The target was a YqcC-like domain-containing protein from Marinomonas.

Target sequence: MKKAFSAHHTLADLLMDLQVAMQNGGVWDCEAPTQEALKSVEPFCIDTMAFEQWLRFVMIERFKLLLASGGQLPVRCHISPMAEEAFKMKPKAVVSNIVTCLNRIDQHLSGTL

Starting nanobody, numbered sequentially rather than by an antibody scheme: EVQLVESGGGLVQAGGSLGLSCSASGLTISDYLMGWYRQAPGKQREFVARILRNGRTKYADTVKGRFTISRDNAKNTVYLQMNSLKPEDTAVYYCSSWNQLGESYWGQGTLVTVSS

Folding the sequences together gives this model.
């Protein structure tokens, strides 16, 4: 009971689970976004790249940097509602696995369902 | 402090119309992706509509052609006009805002009940 994981260690495990879910779902192998696409001012870079590109090359990379530097983790994180819509055309099992991983990340960071 | 406050929910007969409002304070809605989600009892929250910073809109297939999202930047308010309502539109409707980092704020929700 006494050996509690820090918030940073838990997030690292959740990011690995997300990567595995994306790999198993066939959405991990996607092209890196262009430098111009990364300049998007819209949330999730929704106007310039696919959602799997944002997950892999923006969100996961940003969280890895925060974990490495010991920086403050974001609060009020709600990525899973966006993922459900973005992946709606994928097989339901693929969507469910990825959304479950994102729900756990959202809950960990935001403290809300 | 950011607050999103929904209003306009209520009871309406099938086939009727209802307009929802979301008043924002502590943020400027034109700088955010603004959206509406809904949650029926026992179901997961689902996407309804969103409006991007550049004004482009998107709708869930189940509401397309019946619902319209809009905003009034001067009043810092987002709207959802719901026409041709069906009993399956019954839900608590939530306003949401999203920043560039994927962080979000949510309102308390407003209940819409559509009777057959």
């Amino acid at each position: 009971m006494k050996k509690a994981f820090s918030a940073h260690h838990t997030l690292a495990d959740l990011l690995m689970d997300l990567q595995v879910a994306m790999q198993n779902g066939g959405v991990w192998d996607c092209e890196a976004p262009t430098q111009e696409a990364l300049k998007s001012v819209e949330p999730f870079c929704i106007d310039t790249m696919a959602f799997e590109q944002w997950l892999r090359f923006v969100m996961i990379e940003r969280f890895k940097l925060l974990l490495a530097s010991g920086g403050q983790l974001p609060v009020r994180c709600h990525i899973s509602p966006m993922a459900e819509e973005a992946f709606k055309m994928k097989p339901k099992a693929v969507v469910s696995n990825i959304v479950t991983c994102l729900n756990r990340i959202d809950q960990h960071l935001s403290g809300t369902l | 402090e950011v607050q999103l406050v929904e209003s306009g929910g209520g009871l309406v007969q099938a086939g009727g119309s209802l307009g929802l409002s979301c008043s924002a304070s502590g943020l400027t809605i034109s700088d955010y992706l603004m959206g509406w989600y809904r949650q029926a009892p026992g179901k997961q929250r689902e996407f309804v509509a969103r409006i991007l910073r550049n004004g482009r809109t998107k709708y869930a297939d189940t509401v397309k052609g019946r619902f319209t999202i809009s905003r009034d930047n001067a009043k810092n308010t987002v709207y959802l006009q719901m026409n041709s309502l069906k009993p399956e539109d019954t839900a608590v409707y939530y306003c949401s805002s999203w920043n560039q980092l994927g962080e979000s704020y949510w309102g308390q929700g407003t209940l819409v009940t559509v009777s057959s």

Every structure and outcome described here was computed rather than measured.

## Trial 1: Arg53Leu

The likely effect of Arg53Leu, in the binder's CDR2 loop, was much stronger predicted binding. Arginine had lain against target Val41 and Glu42 and hydrogen-bonded to the Val41 backbone. Leucine gave up Val41, kept the Glu42 contacts and reached target Pro43, whose nonpolar ring probably suited it. Binder Arg50 also gained a salt bridge to target Glu85, while binder Asp61 lost one to target Lys88. This variant became the parent.

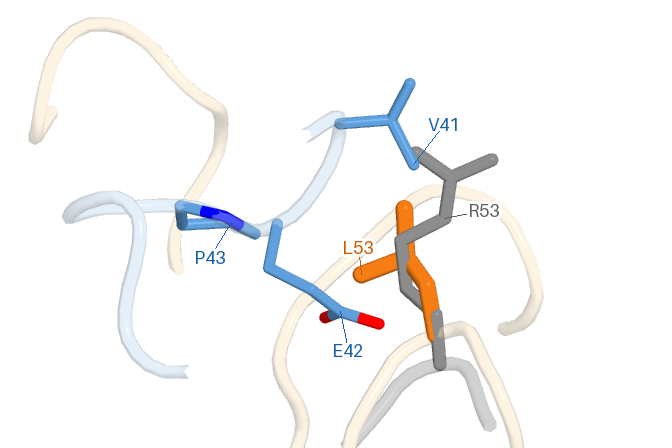
Arg53Leu, with the old side chain in gray, the new one in orange and target Val41, Glu42 and Pro43 in blue. Only one of the repeated predictions is pictured each time, with dashes for its possible hydrogen bonds; the text goes by what most predictions agree on, which may be fewer bonds.

## Trial 2: Trp98Ala

In the modelled complex, the CDR3 variant Trp98Ala bound far less favorably than the parent. Tryptophan had spanned target Phe44, Pro81 and Met82 and hydrogen-bonded to the backbone of target His78. Alanine reached only Phe44, presumably leaving much of this hydrophobic patch uncovered.

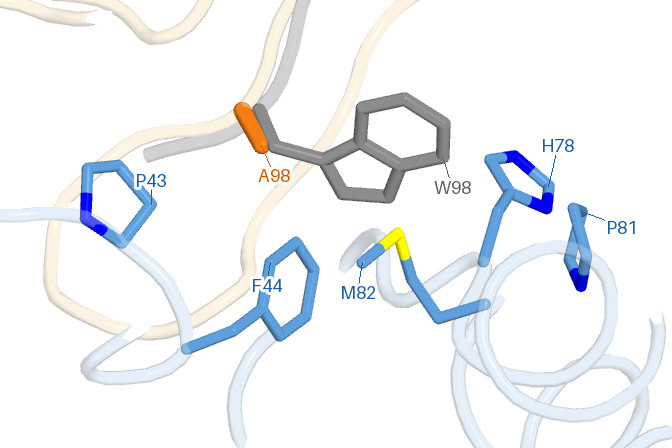
Trp98Ala with target Phe44, His78, Pro81 and Met82.

## Trial 3: Ser104Leu

With Ser104Leu in CDR3, predicted affinity was greatly diminished. Serine had made backbone hydrogen bonds to target Arg76 and a side-chain hydrogen bond to target His78. The variant could not be placed reliably, but leucine lacks a hydroxyl, and its bulk may have pushed the paired backbones apart.

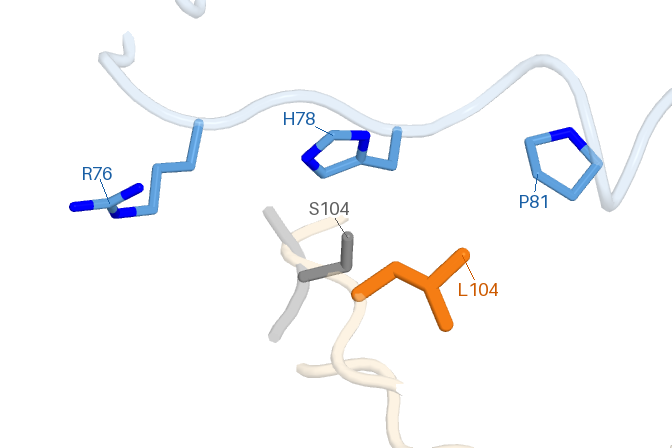
Ser104Leu beside target Arg76, His78 and Pro81.

## Trial 4: Glu103Trp

For Glu103Trp, also in CDR3, binding was expected to fall sharply. Glutamate had rested against target Pro74 and Arg76, and no dependable complex emerged with tryptophan. A large, neutral ring perhaps fitted poorly where an acid had sat beside a positive charge.

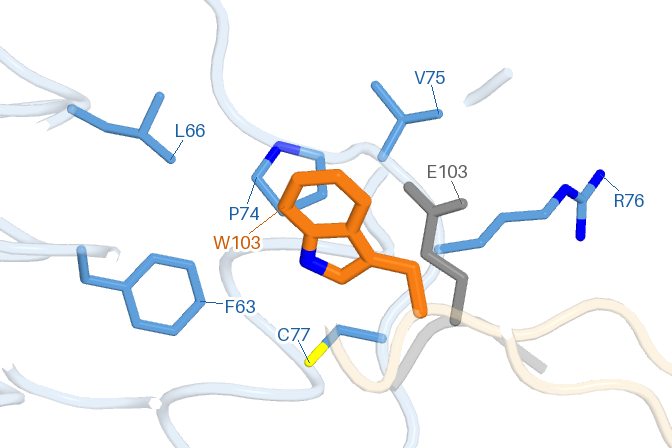
Glu103Trp with target Phe63, Pro74, Val75 and Arg76.

## Trial 5: Leu53Ala

In the Leu53Ala variant, the computed association was far weaker than in the parent. Leucine had covered target Glu42 and Pro43, whereas alanine left the binding arrangement uncertain. A methyl group was probably too short to reach across this target loop.

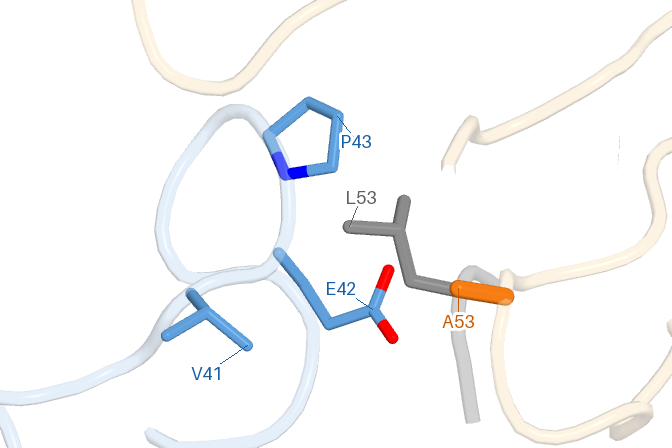
Leu53Ala beside target Val41, Glu42 and Pro43.

## Trial 6: Leu33Phe

Leu33Phe, in CDR1, was predicted to be a large setback. Leucine had fitted against target Pro43 and Phe44, but the variant had no clear docking position. Since both side chains are hydrophobic, the likelier difficulty was the size and rigidity of the ring.

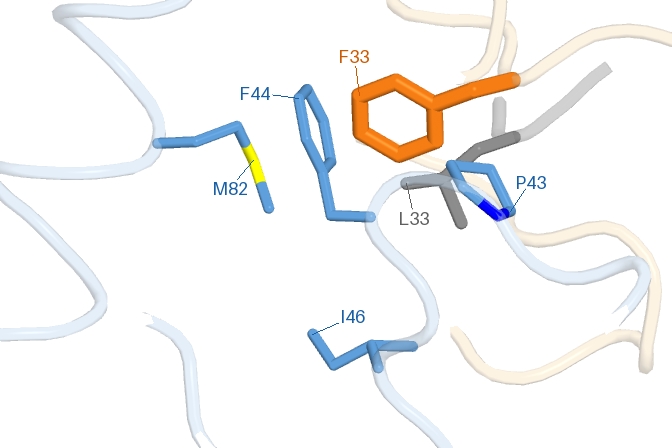
Leu33Phe with target Pro43, Phe44, Ile46 and Met82.

## Trial 7: Glu103Tyr

The predicted effect of Glu103Tyr was much weaker binding. As with tryptophan, no trustworthy contacts replaced those of glutamate with target Pro74 and Arg76. The two results suggested that this site tolerated aromatic bulk poorly, even with a polar hydroxyl attached.

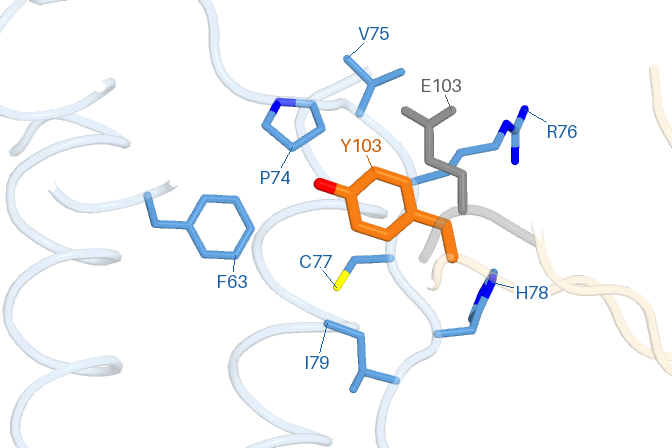
Glu103Tyr with target Phe63 and Pro74 through Ile79.

## Trial 8: Leu52His

When modelled with the target, the CDR2 variant Leu52His bound far less favorably than the parent. Leucine had touched target Glu42 and Ile46. The variant's placement was unresolved, but a flat, polar ring was plausibly a poor partner for the hydrocarbon side chain of Ile46.

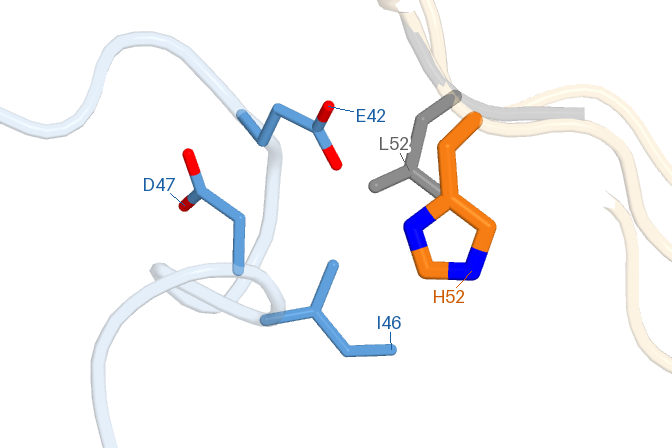
Leu52His near target Glu42, Ile46 and Asp47.

## Trial 9: Arg50Ala

Arg50Ala, in CDR2, left predicted affinity far below that of the parent. Arginine had lain along target Ile46 and Met82 while its charged tip paired with target Glu85. Alanine offers neither reach nor charge, which may explain why no convincing complex was found.

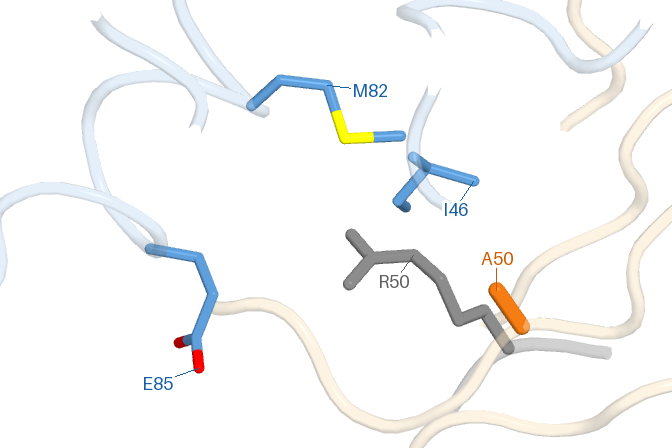
Arg50Ala with target Ile46, Met82 and Glu85.

## Trial 10: Gly102Leu

For Gly102Leu, in CDR3, binding was expected to rise. Glycine had offered only a backbone hydrogen bond to target His78. Leucine kept it and added contacts with target Pro43, Phe44, Trp54 and Ile79. Covering these nonpolar residues apparently outweighed the contacts that binder Leu101 and Glu103 lost with target Arg62 and Pro74, respectively. The change joined Arg53Leu in the parent.

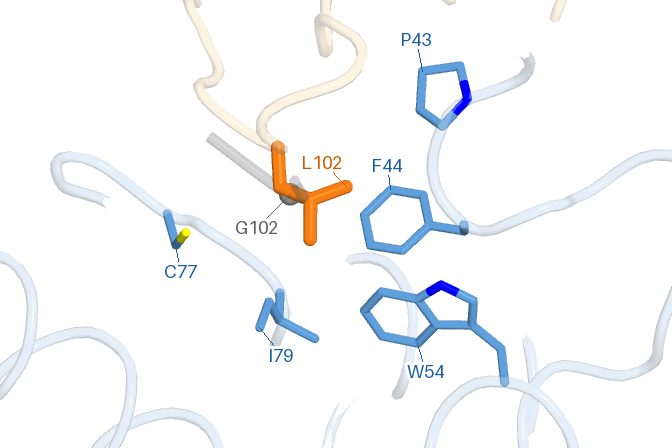
Gly102Leu among target Pro43, Phe44, Trp54, Cys77 and Ile79.

## Trial 11: Trp98Phe

In the Trp98Phe variant, modelled binding was weaker than in the parent. Phenylalanine still met target Phe44 and Met82 and touched His78, but it lost Pro43, Pro81 and the hydrogen bond to the His78 backbone. A smaller ring with no NH donor seemed to do only part of tryptophan's work.

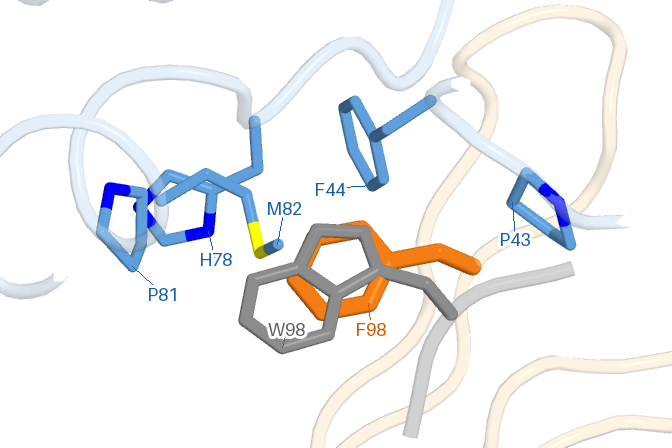
Trp98Phe with target Pro43, Phe44, His78, Pro81 and Met82.

## Trial 12: Leu33Tyr

Leu33Tyr was a large predicted setback. In this parent, leucine lay against target Pro43 and Ile46. Tyrosine, like phenylalanine before it, yielded no reliable arrangement, supporting the inference that the space was too tight for an aromatic ring.

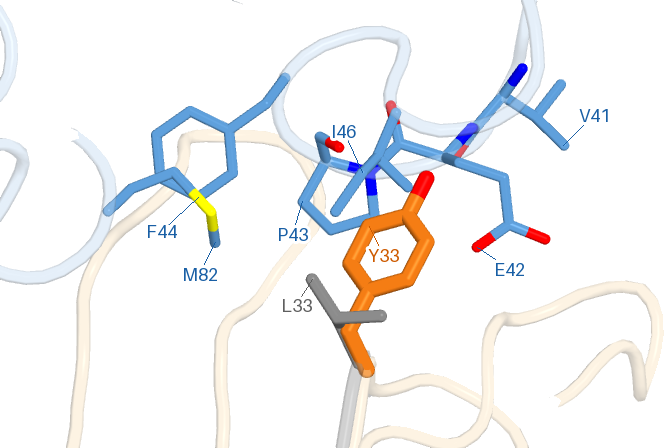
Leu33Tyr laid onto the parent's pose, with target Pro43, Phe44, Ile46 and Met82.

## Trial 13: Leu101Asn

The computed effect of Leu101Asn, in CDR3, was stronger binding. Leucine had only grazed target Cys77, whereas asparagine formed a hydrogen bond to target Arg62, probably a better use of a position beside a charged group. Neighboring binder Leu102 gained target Cys77 but lost Pro43 and its backbone bond to His78. The change was carried forward.

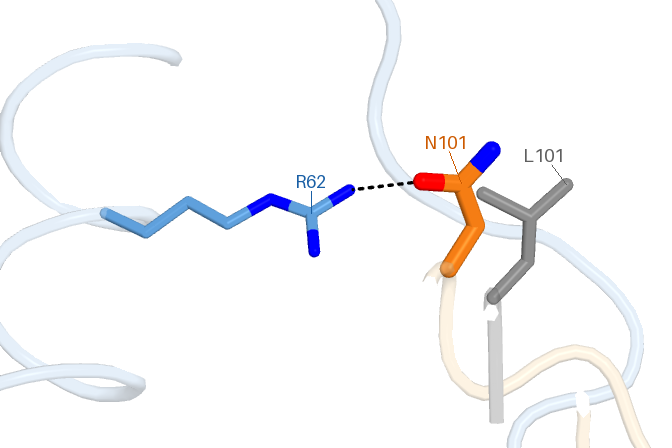
Leu101Asn beside target Arg62.

## Trial 14: Leu53Ile

In the predicted complex, the Leu53Ile variant bound about as favorably as the parent. Isoleucine reproduced the contacts with target Glu42 and Pro43, including the backbone hydrogen bond, so size and nonpolar character seemed to matter more than the position of the branch. The parent kept leucine.

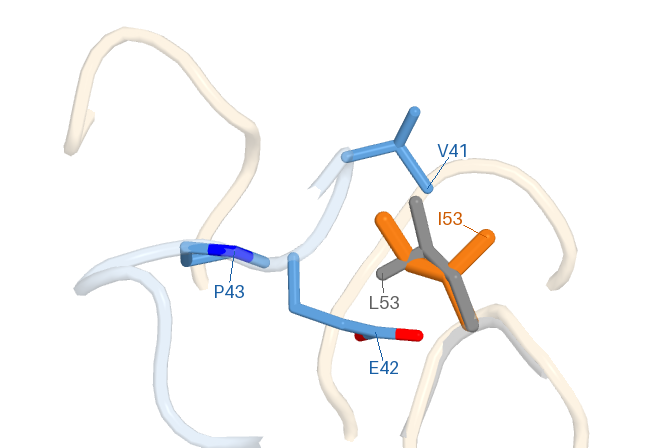
Leu53Ile with target Val41, Glu42 and Pro43.

## Trial 15: Glu103Asp

With Glu103Asp, predicted affinity was roughly retained. Glutamate by now only brushed target Val75 and Arg76, and aspartate similarly skimmed Arg76. Unlike the aromatic residues, it preserved the charge and added no bulk, either of which could explain the tolerance. The change was not adopted.

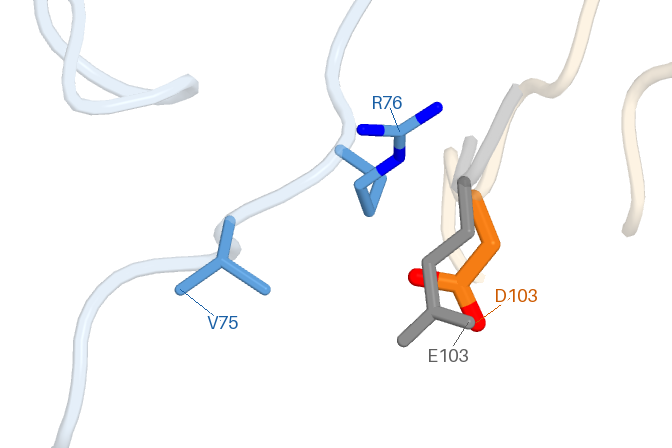
Glu103Asp near target Val75 and Arg76.

## Trial 16: Arg50Pro

For Arg50Pro, binding was expected to fall. Proline lost target Met82 and the salt bridge to Glu85, and scarcely reached Ile46. New contacts, including binder Leu52 with target Asp47 and binder Lys58 with the target Ile46 backbone, apparently did not make up the loss.

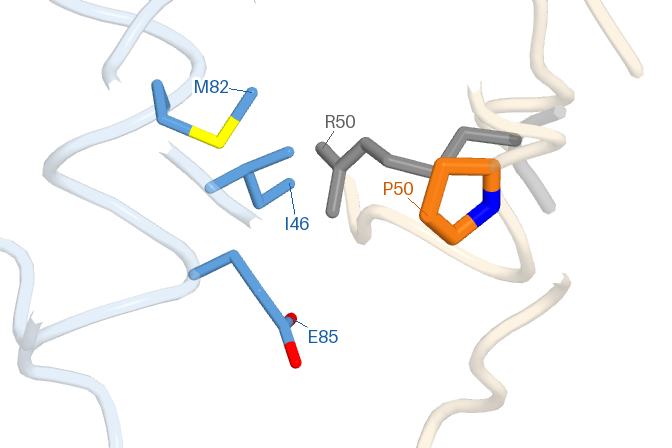
Arg50Pro with target Ile46, Met82 and Glu85.

## Trial 17: Arg56Tyr

In the CDR2 variant Arg56Tyr, computed binding was about as strong as in the parent. Neither side chain made a lasting contact with the target, so the ring presumably had nothing to cover. Arginine stayed.

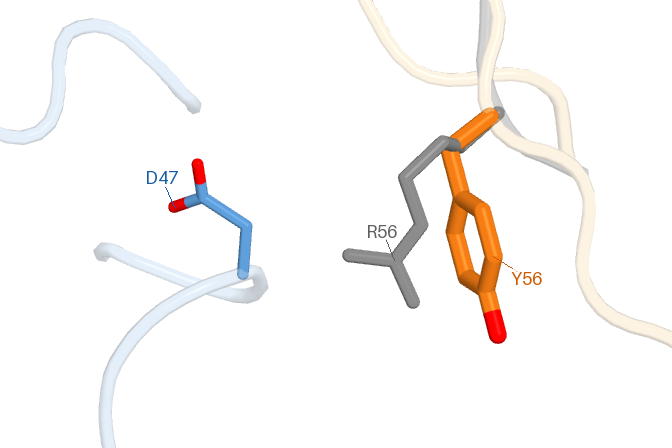
Arg56Tyr with target Asp47.

## Trial 18: Arg56Val

Arg56Val was predicted to make little difference. Valine, like arginine, formed no persistent target contact, suggesting that charge and size mattered little here. The parent was unchanged.

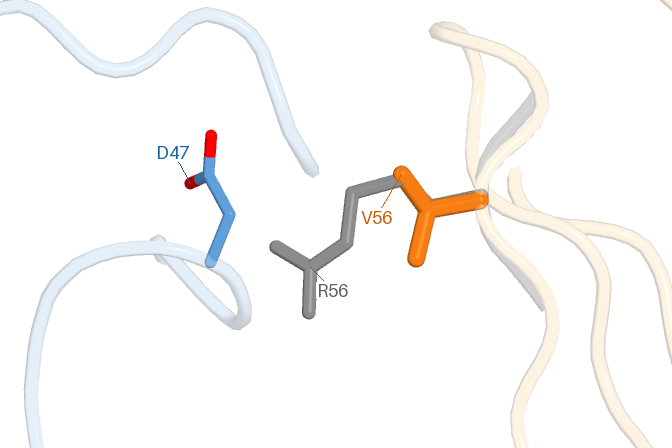
Arg56Val with target Asp47.

The best design combined Arg53Leu, Gly102Leu and Leu101Asn, and its predicted binding was far stronger than that of the starting nanobody.

Final sequence: EVQLVESGGGLVQAGGSLGLSCSASGLTISDYLMGWYRQAPGKQREFVARILLNGRTKYADTVKGRFTISRDNAKNTVYLQMNSLKPEDTAVYYCSSWNQNLESYWGQGTLVTVSS

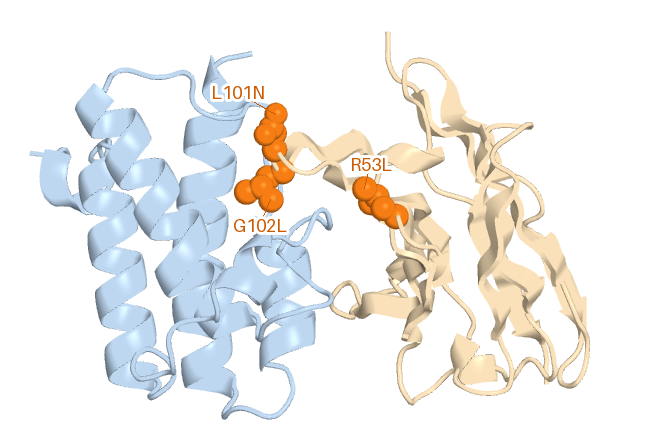
The final complex, with the target in pale blue, the binder in pale orange and the changed side chains as orange spheres.

Against this target, the predictions favored well-fitted hydrophobic side chains around Pro43 and Phe44. On the binder, these were tryptophan at 98, leucine at 33, 52 and 102, and leucine or isoleucine at 53. They also favored specific polar partners: binder Arg50 for target Glu85, binder Asn101 for target Arg62, and binder Ser104 for the backbone of target Arg76. Binder position 103 accepted either acidic residue, and 56 was indifferent to the changes tried. The changes to avoid in the binder, by these predictions, were aromatic rings at 33 or 103, histidine at 52, leucine at 104, and smaller replacements for Arg50, Leu53 or Trp98.